# Interface changes in an antibody Fv modelled against a Hyphomicrobiales monooxygenase

The starting design was an antibody Fv that sat against a largely helical face of its target, an antibiotic biosynthesis monooxygenase from Hyphomicrobiales. All structures and effects on binding are a prediction model's presumably reasonable estimates, not measurements.

Target sequence: MTARRDGYAVIVTFAVEPAYREAFRHAILGNASASRTLEPGCSVFDVCESEDGSEVFLYEIYDSEAAFREHLATDHFRRFDALVAPWVVDKRVKTYHRLVKD

Starting design: VH: QVQLLQSGAELVRPGASVTLSCKASGYKLLDYPSHWVKQTPVRGLDWIGAFYPDYNVIASNQKVKGRAILTADKSSSTAYMELRSLTSEDSAVYYCTRSVGDTPLAVWGTGTTVTVSS VL: DVLMTQTPLSLPVSLGGQASISCRSSQSLVRYNGETMLEWYLQKPGQSPKLLIYKASNRFSGVPDRFSGSGSGTDFTLKISRVETEDLGVYYCFQGFKMLFTFGGGTKLEIK

Predicted starting complex, target first:
Amino acid sequence: MTARRDGYAVIVTFAVEPAYREAFRHAILGNASASRTLEPGCSVFDVCESEDGSEVFLYEIYDSEAAFREHLATDHFRRFDALVAPWVVDKRVKTYHRLVKD
Amino acid sequence: QVQLLQSGAELVRPGASVTLSCKASGYKLLDYPSHWVKQTPVRGLDWIGAFYPDYNVIASNQKVKGRAILTADKSSSTAYMELRSLTSEDSAVYYCTRSVGDTPLAVWGTGTTVTVSS
Amino acid sequence: DVLMTQTPLSLPVSLGGQASISCRSSQSLVRYNGETMLEWYLQKPGQSPKLLIYKASNRFSGVPDRFSGSGSGTDFTLKISRVETEDLGVYYCFQGFKMLFTFGGGTKLEIK
């Protein structure tokens, strides 16, 4: 059995200021929708939140690292990022090569 | 040419409301967040709040909590701030601004003087 | 709230001289991505404020290179070399790091 790399996974976690959690939810769901519909290189953009909404977890799959860099250059991402930044206590990004079975 | 043209001076009574307008030209109003800033001689500049057209998000400072209504009208390319329950402490010059990227106050309007007198 | 403290309140300067304005924040303005969300504005007499410097040290479009911003964390400085009459007015620092956004108290630059 062999494995190959097929896809570029991006994991993001946000810690969000209490007063802005509802606003953040709306913004991130909008960005997720725009990413899936406007970016041919984005196949997955899942948005998850903790029980009280204090932490938000993103699971994103892109065709490649280059497709992820294209995502960072989009108008919808740049507007989202600028909007939410003052609401965010902490943001962590980790990247992976997705493995699939041959 | 990007410009923000604001409505003229307002003289209002305590307890009343005022609606300030900010007409955008040279760009599409709803493509950018609009911010509002208050200026008095004593306190200088104070950020009041913002309207984010993406997802219709509004943020405002605690001094105007519940009294400020921020809206925008696409067809007239005009942003609005309605300020309710006015007191003499609301007498000020009010500016609207447009953001550029994550710089919220990149472009400034002409300012509107509001005078609240009893 | 993030408190922004400017000094001095009034800064007399000779034409052609150098001016230095200090701004201190009550907490760090550095975001998780390393960017410092500190801005400088100038309001000339009878005019609306105008952006000079963003992210502590970047000059906004059209701003002469005699304006320079520096600092990080909580201590920031705006320097103006070869002061001209068009530079006179009130300077404000501003933090766009954390809601609610706040300004410094202002520094009036004037000719002595």
């Amino acid at each position: 059995m062999t494995a190959r790399r097929d896809g570029y996974a991006v994991i993001v976690t946000f810690a969000v200021e209490p007063a802005y959690r509802e606003a953040f939810r709306h913004a991130i769901l909008g960005n997720a929708s725009a990413s899936r519909t406007l970016e041919p290189g984005c196949s997955v953009f899942d948005v998850c939140e903790s029980e009280d909404g204090s932490e938000v977890f993103l699971y994103e799959i892109y065709d490649s690292e280059a497709a992820f860099r294209e995502h960072l250059a989009t108008d919808h991402f740049r507007r989202f990022d600028a909007l939410v930044a003052p609401w965010v206590v902490d943001k962590r990004v980790k990247t992976y090569h997705r493995l699939v079975k041959d | 040419q990007v410009q923000l043209l604001q409505s003229g001076a307002e003289l209002v009574r305590p307890g009343a409301s005022v609606t300030l307008s900010c007409k955008a030209s040279g760009y599409k109003l709803l493509d950018y967040p609009s911010h509002w800033v208050k200026q008095t001689p004593v306190r200088g500049l104070d950020w009041i709040g913002a309207f984010y057209p993406d997802y219709n998000v509004i943020a405002s400072n605690q001094k105007v909590k519940g009294r400020a209504i921020l809206t925008a009208d696409k067809s007239s390319s005009t942003a609005y701030m309605e300020l309710r329950s006015l007191t003499s402490e609301d007498s000020a010059v009010y500016y609207c601004t447009r953001s550029v990227g994550d710089t919220p106050l990149a472009v400034w309007g002409t300012g509107t003087t509001v005078t609240v007198s009893s | 709230d993030v408190l922004m403290t400017q000094t001095p309140l009034s800064l007399p300067v000779s034409l052609g001289g150098q001016a230095s304005i200090s701004c201190r924040s009550s907490q760090s303005l550095v975001r998780y991505n390393g960017e410092t969300m500190l801005e400088w504005y100038l309001q000339k007499p009878g005019q609306s404020p105008k952006l000079l410097i963003y992210k502590a040290s970047n000059r906004f479009s059209g701003v002469p290179d005699r304006f320079s911003g520096s600092g990080s964390g909580t201590d920031f400085t705006l320097k103006i070399s070869r002061v001209e009459t068009e530079d006179l007015g009130v300077y404000y620092c501003f933090q766009g790091f954390k809601m609610l956004f706040t300004f410094g108290g202002g520094t009036k630059l004037e000719i002595k």

Numbering is sequential along each chain. In CDR-H2, heavy-chain Y52, Y55 and V57 covered a mostly nonpolar target patch that included A23, A27, L83 and W87. In CDR-L3, light-chain M99 and F101 met target P86. Salt bridges joined heavy-chain D54 to target R79 and light-chain K98 to target E17.

## 1. Heavy-chain A59->P / light-chain R31->T

Heavy-chain A59 in CDR-H2 grazed target Y20, and light-chain R31 in CDR-L1 rested on target A85. With proline and threonine in their respective places, predicted affinity fell sharply. No reliable pose emerged, and neither change could be singled out.

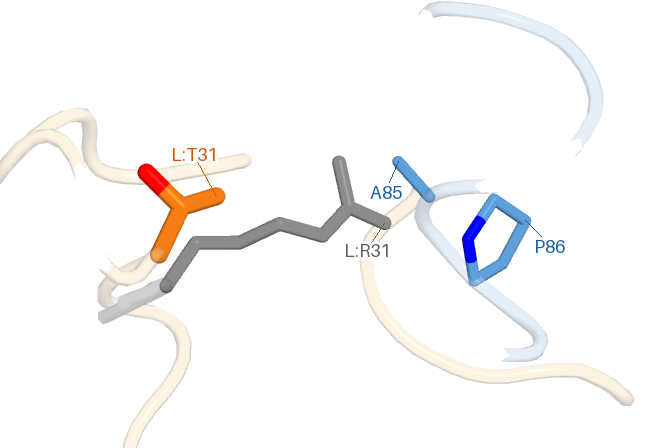
Light-chain R31->T is overlaid on the earlier pose near target A85 and P86, with the old side chain gray, the new one orange and target residues blue. These views use one predicted model apiece and draw its polar contacts as dashes; the description keeps to bonds found in a majority of the models.

## 2. Heavy-chain Y55->P / light-chain R31->L / light-chain G96->P

Heavy-chain Y55 lay across target H26, A27, G30 and L83, while light-chain R31 met target A85 and light-chain G96 brushed target P86. The variant underperformed the baseline in silico and could not be placed confidently. Losing the ring or constraining two loops with proline may have contributed.

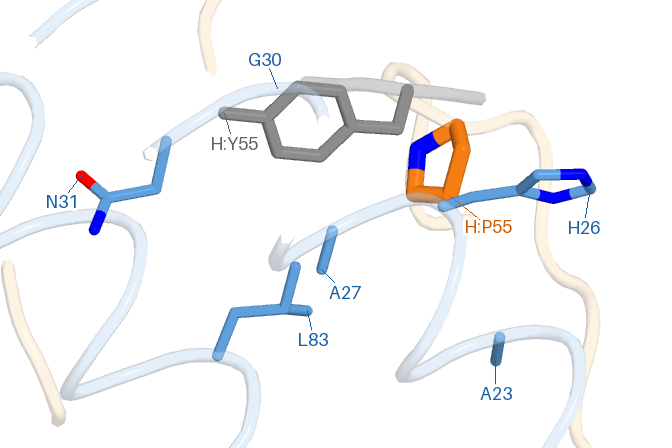
Heavy-chain Y55->P is shown with target A23, H26, A27, G30, N31 and L83.

## 3. Light-chain R31->L

Light-chain R31, which touched target A85, became leucine on its own. This was predicted to diminish binding, and the pose was uncertain. The position may prefer a long, charged side chain, consistent with both earlier variants that replaced it.

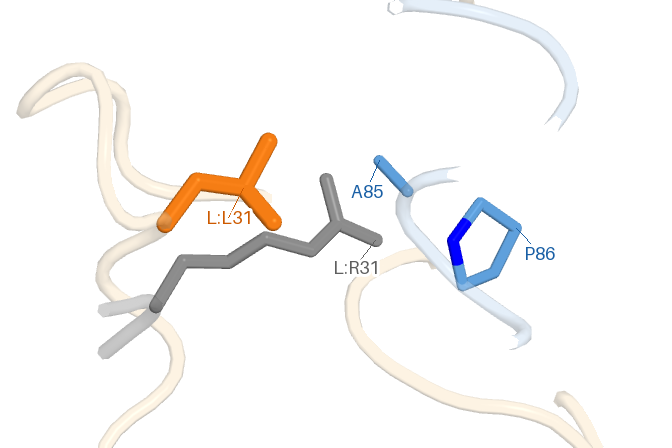
Light-chain R31->L is shown beside target A85 and P86.

## 4. Heavy-chain Y52->L / heavy-chain Y55->V / light-chain K98->W

Both heavy-chain tyrosines contacted target L83, with Y55 also reaching the helix around target A27. Light-chain K98 paired with target E17. Predicted affinity fell steeply, leaving no dependable pose. Reduced aromatic coverage and the missing charge pair were both plausible causes.

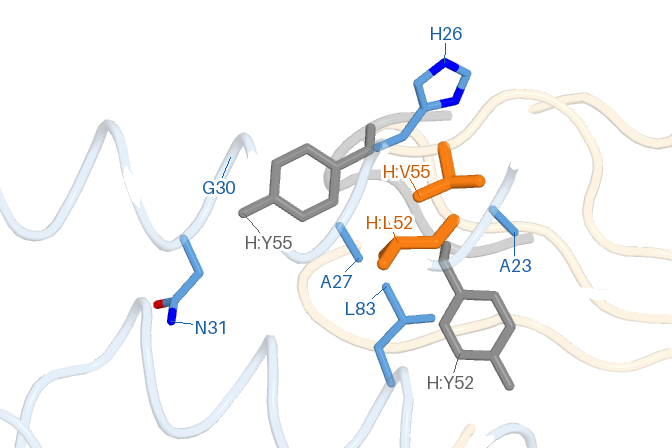
Heavy-chain Y52->L / Y55->V is shown with target residues including H26, A27, G30 and L83.

## 5. Heavy-chain V57->L

Heavy-chain V57 sat against target A23 and W87. Leucine here was predicted to boost binding, and the variant became the baseline. It kept the contact with target W87 but not A23, while heavy-chain Y55 left target G30. The longer side chain, branching farther from the backbone, may have fitted the tryptophan ring better.

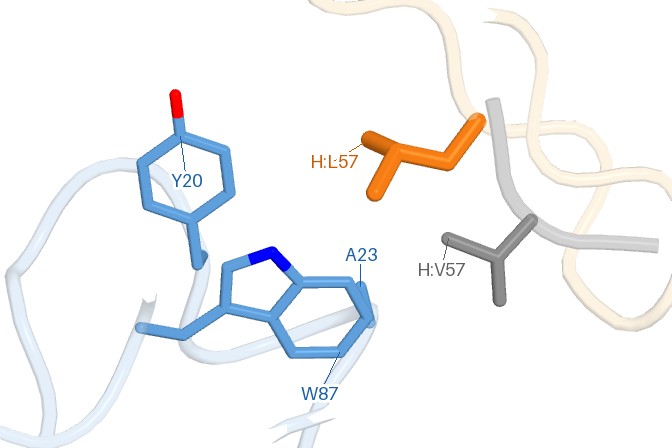
Heavy-chain V57->L is shown with target Y20, A23 and W87.

## 6. Light-chain F97->M / F101->L

Light-chain F101 leaned on target P86, which light-chain F97 only skimmed. The variant greatly underperformed the new baseline in silico, with no trustworthy pose. Aromatic rings stack well on proline, so losing that arrangement was a possible cause, although neither change was tested alone.

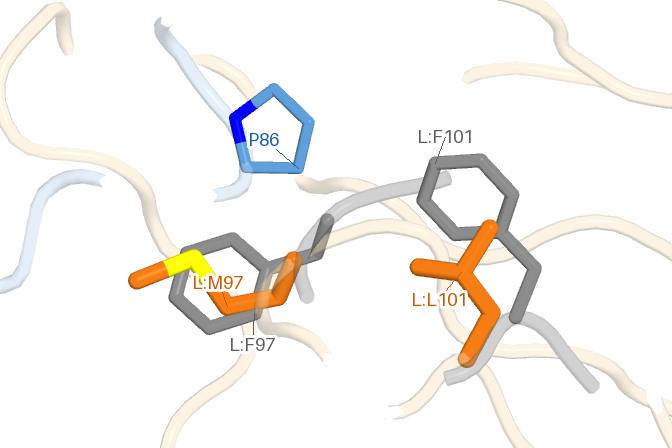
Light-chain F97->M / F101->L is shown around target P86.

## 7. Light-chain M99->W

Light-chain M99 nestled against target Y20 and P86. With tryptophan there, predicted affinity fell markedly. The pose was unresolved, but a rigid indole probably could not adapt to the space as flexible methionine did.

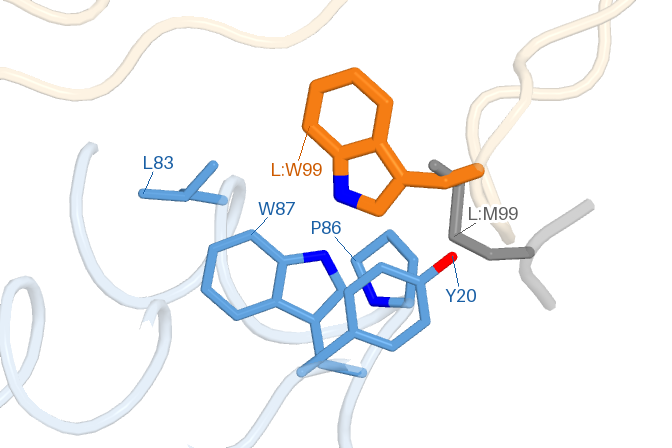
Light-chain M99->W is shown with target Y20, L83, P86 and W87.

## 8. Light-chain M99->K / F101->L

Both original light-chain residues touched target P86, and the methionine also touched target Y20. The pair of changes was predicted to diminish binding greatly, and no credible pose was found. A charge in nonpolar surroundings, the missing ring, or both could have been responsible.

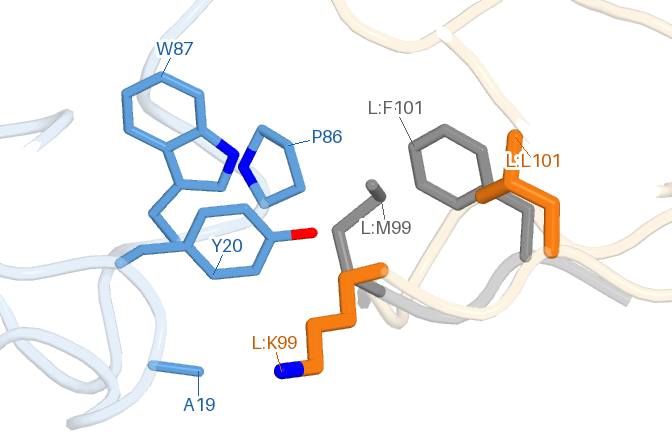
Light-chain M99->K / F101->L is shown with target A19, Y20, P86 and W87.

## 9. Heavy-chain L30->A / heavy-chain D102->Y / light-chain K98->R

Heavy-chain L30 in CDR-H1 had no lasting target contact, heavy-chain D102 in CDR-H3 touched target A82, and light-chain K98 paired with target E17. Predicted affinity rose, and all three changes entered the baseline.

Heavy-chain Y102 lay against target D81 and A82 and hydrogen-bonded to the aspartate. Light-chain R98 kept the salt bridge, and heavy-chain A30 remained off the interface. Light-chain R31 gained a salt bridge to target D81, while light-chain Y32 left target V88 and hydrogen-bonded to target K91. Replacing a carboxylate near target D81 with a neutral hydrogen-bond donor plausibly helped, though this variant did not isolate that effect.

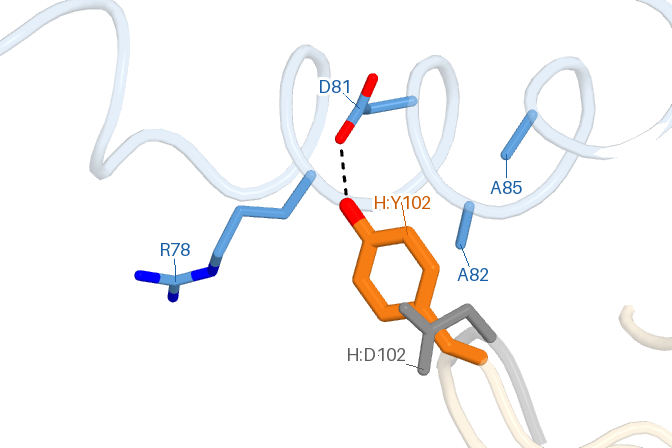
Heavy-chain D102->Y is shown with target R78, D81, A82 and A85.

## 10. Heavy-chain L29->S / light-chain T36->N

Neither heavy-chain L29 in CDR-H1 nor light-chain T36 in CDR-L1 contacted the target consistently. The variant far outperformed the baseline in silico and replaced it.

The new residues also lacked stable target contacts. Elsewhere, heavy-chain Y55 reached target A23, light-chain Y32 reached target V93, and light-chain R31 approached the like-charged target K91. A backbone hydrogen bond between heavy-chain D31 and target R79 disappeared, as did the salt bridge from light-chain R98 to target E17. These mixed shifts did not explain the gain, which may have come from altered loop shapes.

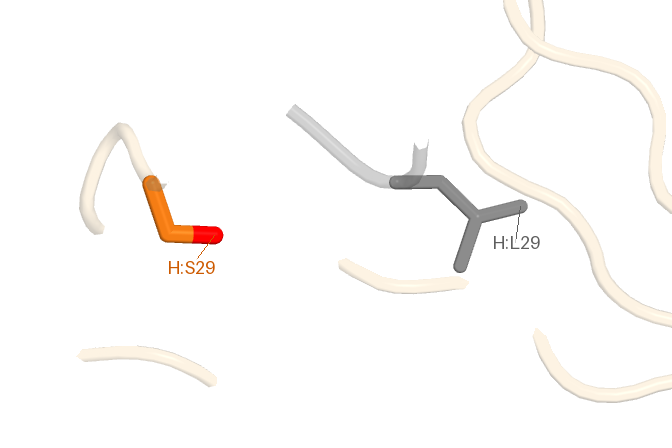
Heavy-chain L29->S is shown with the old binder overlaid on the new pose and no target residue near enough to draw.

## 11. Light-chain M99->W

In this baseline, light-chain M99 touched target Y20 and P86 and shared a backbone-to-backbone hydrogen bond with the proline. Tryptophan was again predicted to diminish binding strongly. It added contact with target W87 but lost the hydrogen bond, and heavy-chain Y52 and Y55 both came away from target W87. The larger ring seemed to displace its neighbours.

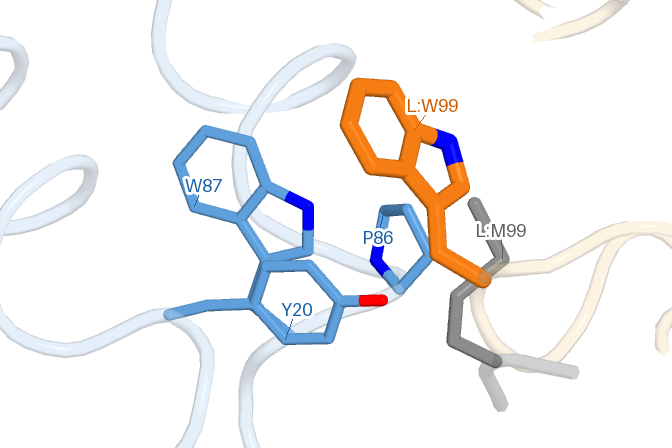
Light-chain M99->W is shown with target Y20, P86 and W87.

## 12. Heavy-chain Y52->L / Y55->F / L57->I

All three heavy-chain residues contacted target W87. The tyrosines also shared target L83, with Y55 extending to target A23, H26 and A27, and the leucine met target Y20. Predicted affinity fell far below the baseline.

Heavy-chain L52 retained target L83, heavy-chain F55 retained target A27 and L83, and heavy-chain I57 moved to target A23. None held target W87, a likely reason for the loss that could not be assigned to one change.

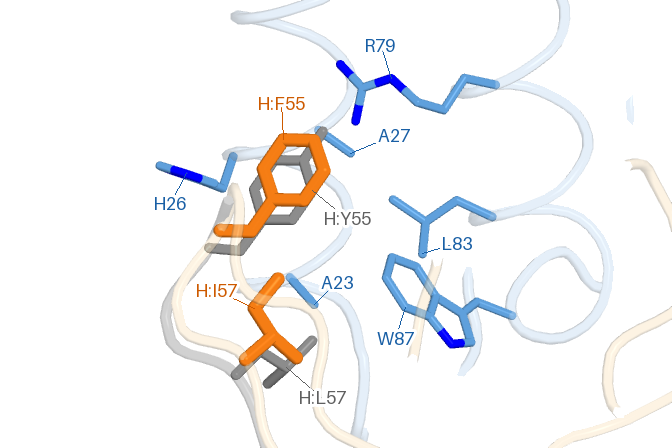
Heavy-chain Y55->F / L57->I is shown near target A23, A27, L83 and W87, with the old binder overlaid on the new pose.

## 13. Heavy-chain Y32->L

Heavy-chain Y32 in CDR-H1 made only glancing contact with target R79. Predicted affinity was essentially unchanged with leucine, and the baseline was kept. The leucine had no persistent target contact, suggesting that the ring had contributed little.

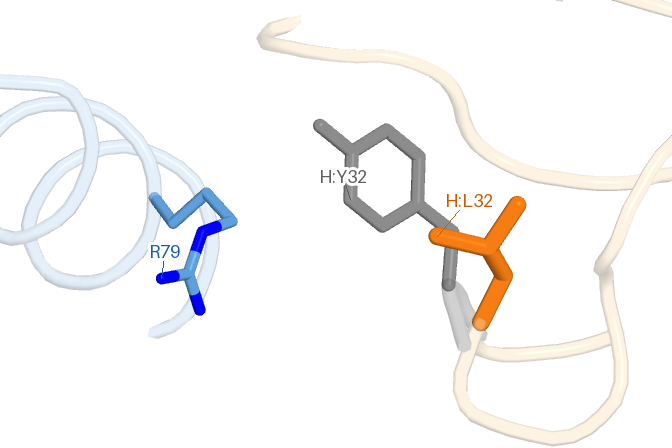
Heavy-chain Y32->L is shown near target R79.

## 14. Light-chain G96->E

Light-chain G96 in CDR-L3 lay just within reach of target P86. The glutamate variant underperformed by a wide margin in silico. The new side chain found no stable target partner, light-chain R31 lost its salt bridge to target D81, and light-chain Y32 left target V93. Added bulk or negative charge may have disturbed CDR-L1.

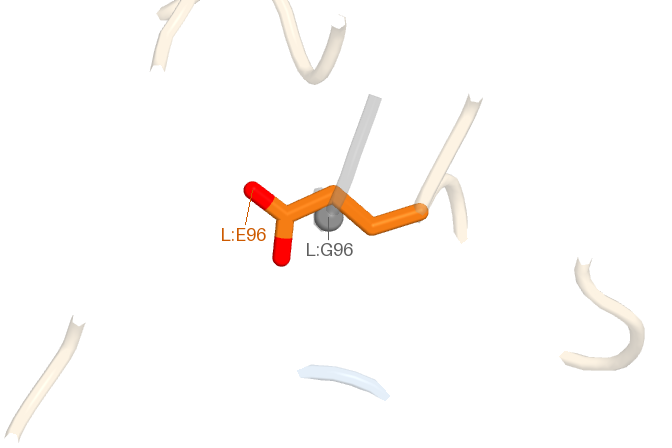
Light-chain G96->E is shown with no target residue close enough to draw.

## 15. Light-chain M99->W / L100->P

Light-chain M99 engaged target Y20 and P86, while light-chain L100 grazed target Y20. Predicted affinity fell sharply. The tryptophan contacted target Y20, L83 and W87 and made a backbone hydrogen bond with the tyrosine, but lost target P86. The new proline had no regular target contact, and heavy-chain Y55 slipped off target A23 and H26. Crowding was again plausible, perhaps compounded by a stiffer loop.

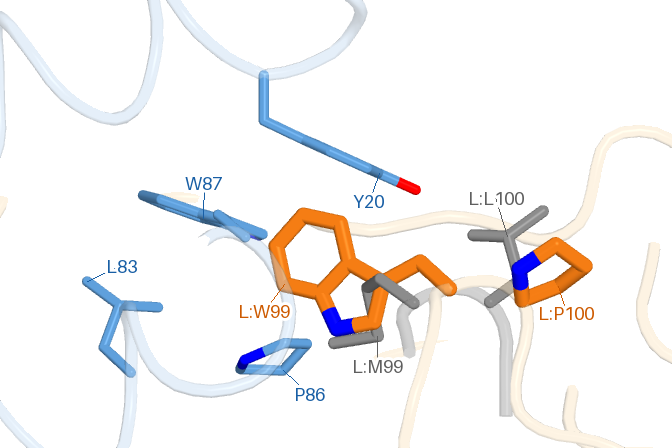
Light-chain M99->W / L100->P is shown near target Y20, L83, P86 and W87, with the old binder overlaid on the new pose.

## 16. Heavy-chain Y102->Q

Heavy-chain Y102 covered target D81 and A82 and hydrogen-bonded to the former. Glutamine was predicted to diminish binding substantially. It touched only target A82, and light-chain R31 also lost target D81, although light-chain R98 regained its salt bridge to target E17. This single change suggested that the tyrosine organized the contacts around target D81.

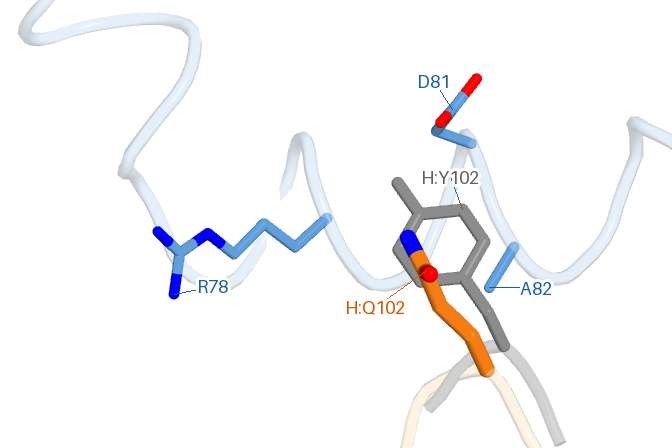
Heavy-chain Y102->Q is shown with target R78, D81 and A82.

## The final design and the target's preferences

Variant 10 was the best overall and far outperformed the starting design in silico, with a confidently modelled interface. It carried heavy-chain L29->S / L30->A / V57->L / D102->Y and light-chain T36->N / K98->R.

Final design: VH: QVQLLQSGAELVRPGASVTLSCKASGYKSADYPSHWVKQTPVRGLDWIGAFYPDYNLIASNQKVKGRAILTADKSSSTAYMELRSLTSEDSAVYYCTRSVGYTPLAVWGTGTTVTVSS VL: DVLMTQTPLSLPVSLGGQASISCRSSQSLVRYNGENMLEWYLQKPGQSPKLLIYKASNRFSGVPDRFSGSGSGTDFTLKISRVETEDLGVYYCFQGFRMLFTFGGGTKLEIK

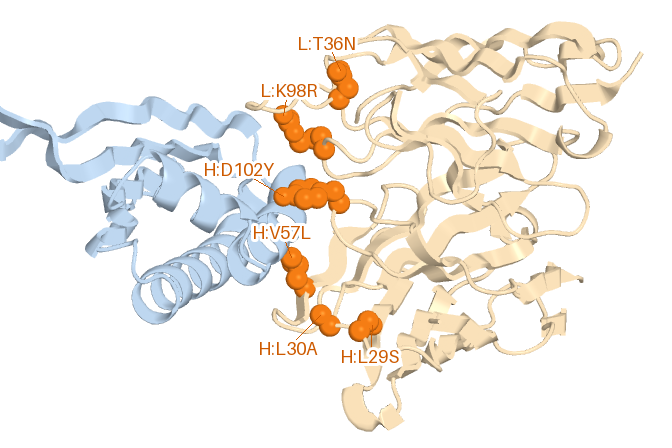
The whole final complex is shown with the target pale blue, the binder pale orange and side chains that differ from the start as orange spheres.

The predictions favored nonpolar coverage of target Y20, L83, P86 and W87. This came from tyrosines at heavy-chain 52 and 55, leucine at heavy-chain 57, flexible methionine at light-chain 99 and phenylalanine at light-chain 101. At target D81, they favored an aromatic hydrogen-bond donor at heavy-chain 102 and arginine at light-chain 31. Along the adjoining loop and strand, light-chain R98 hydrogen-bonded to the backbone of target V88 and V89, and light-chain Y32 engaged target K91 and V93. Small polar residues at heavy-chain 29 and light-chain 36 were favored as a pair, apparently indirectly.

The predictions disfavored tryptophan at light-chain 99, glutamate at light-chain 96, leucine at light-chain 31, glutamine at heavy-chain 102, and combinations that removed the central aromatic rings. Salt bridges to target E17 or R79 did not rescue variants that disturbed the contacts around target D81 or W87.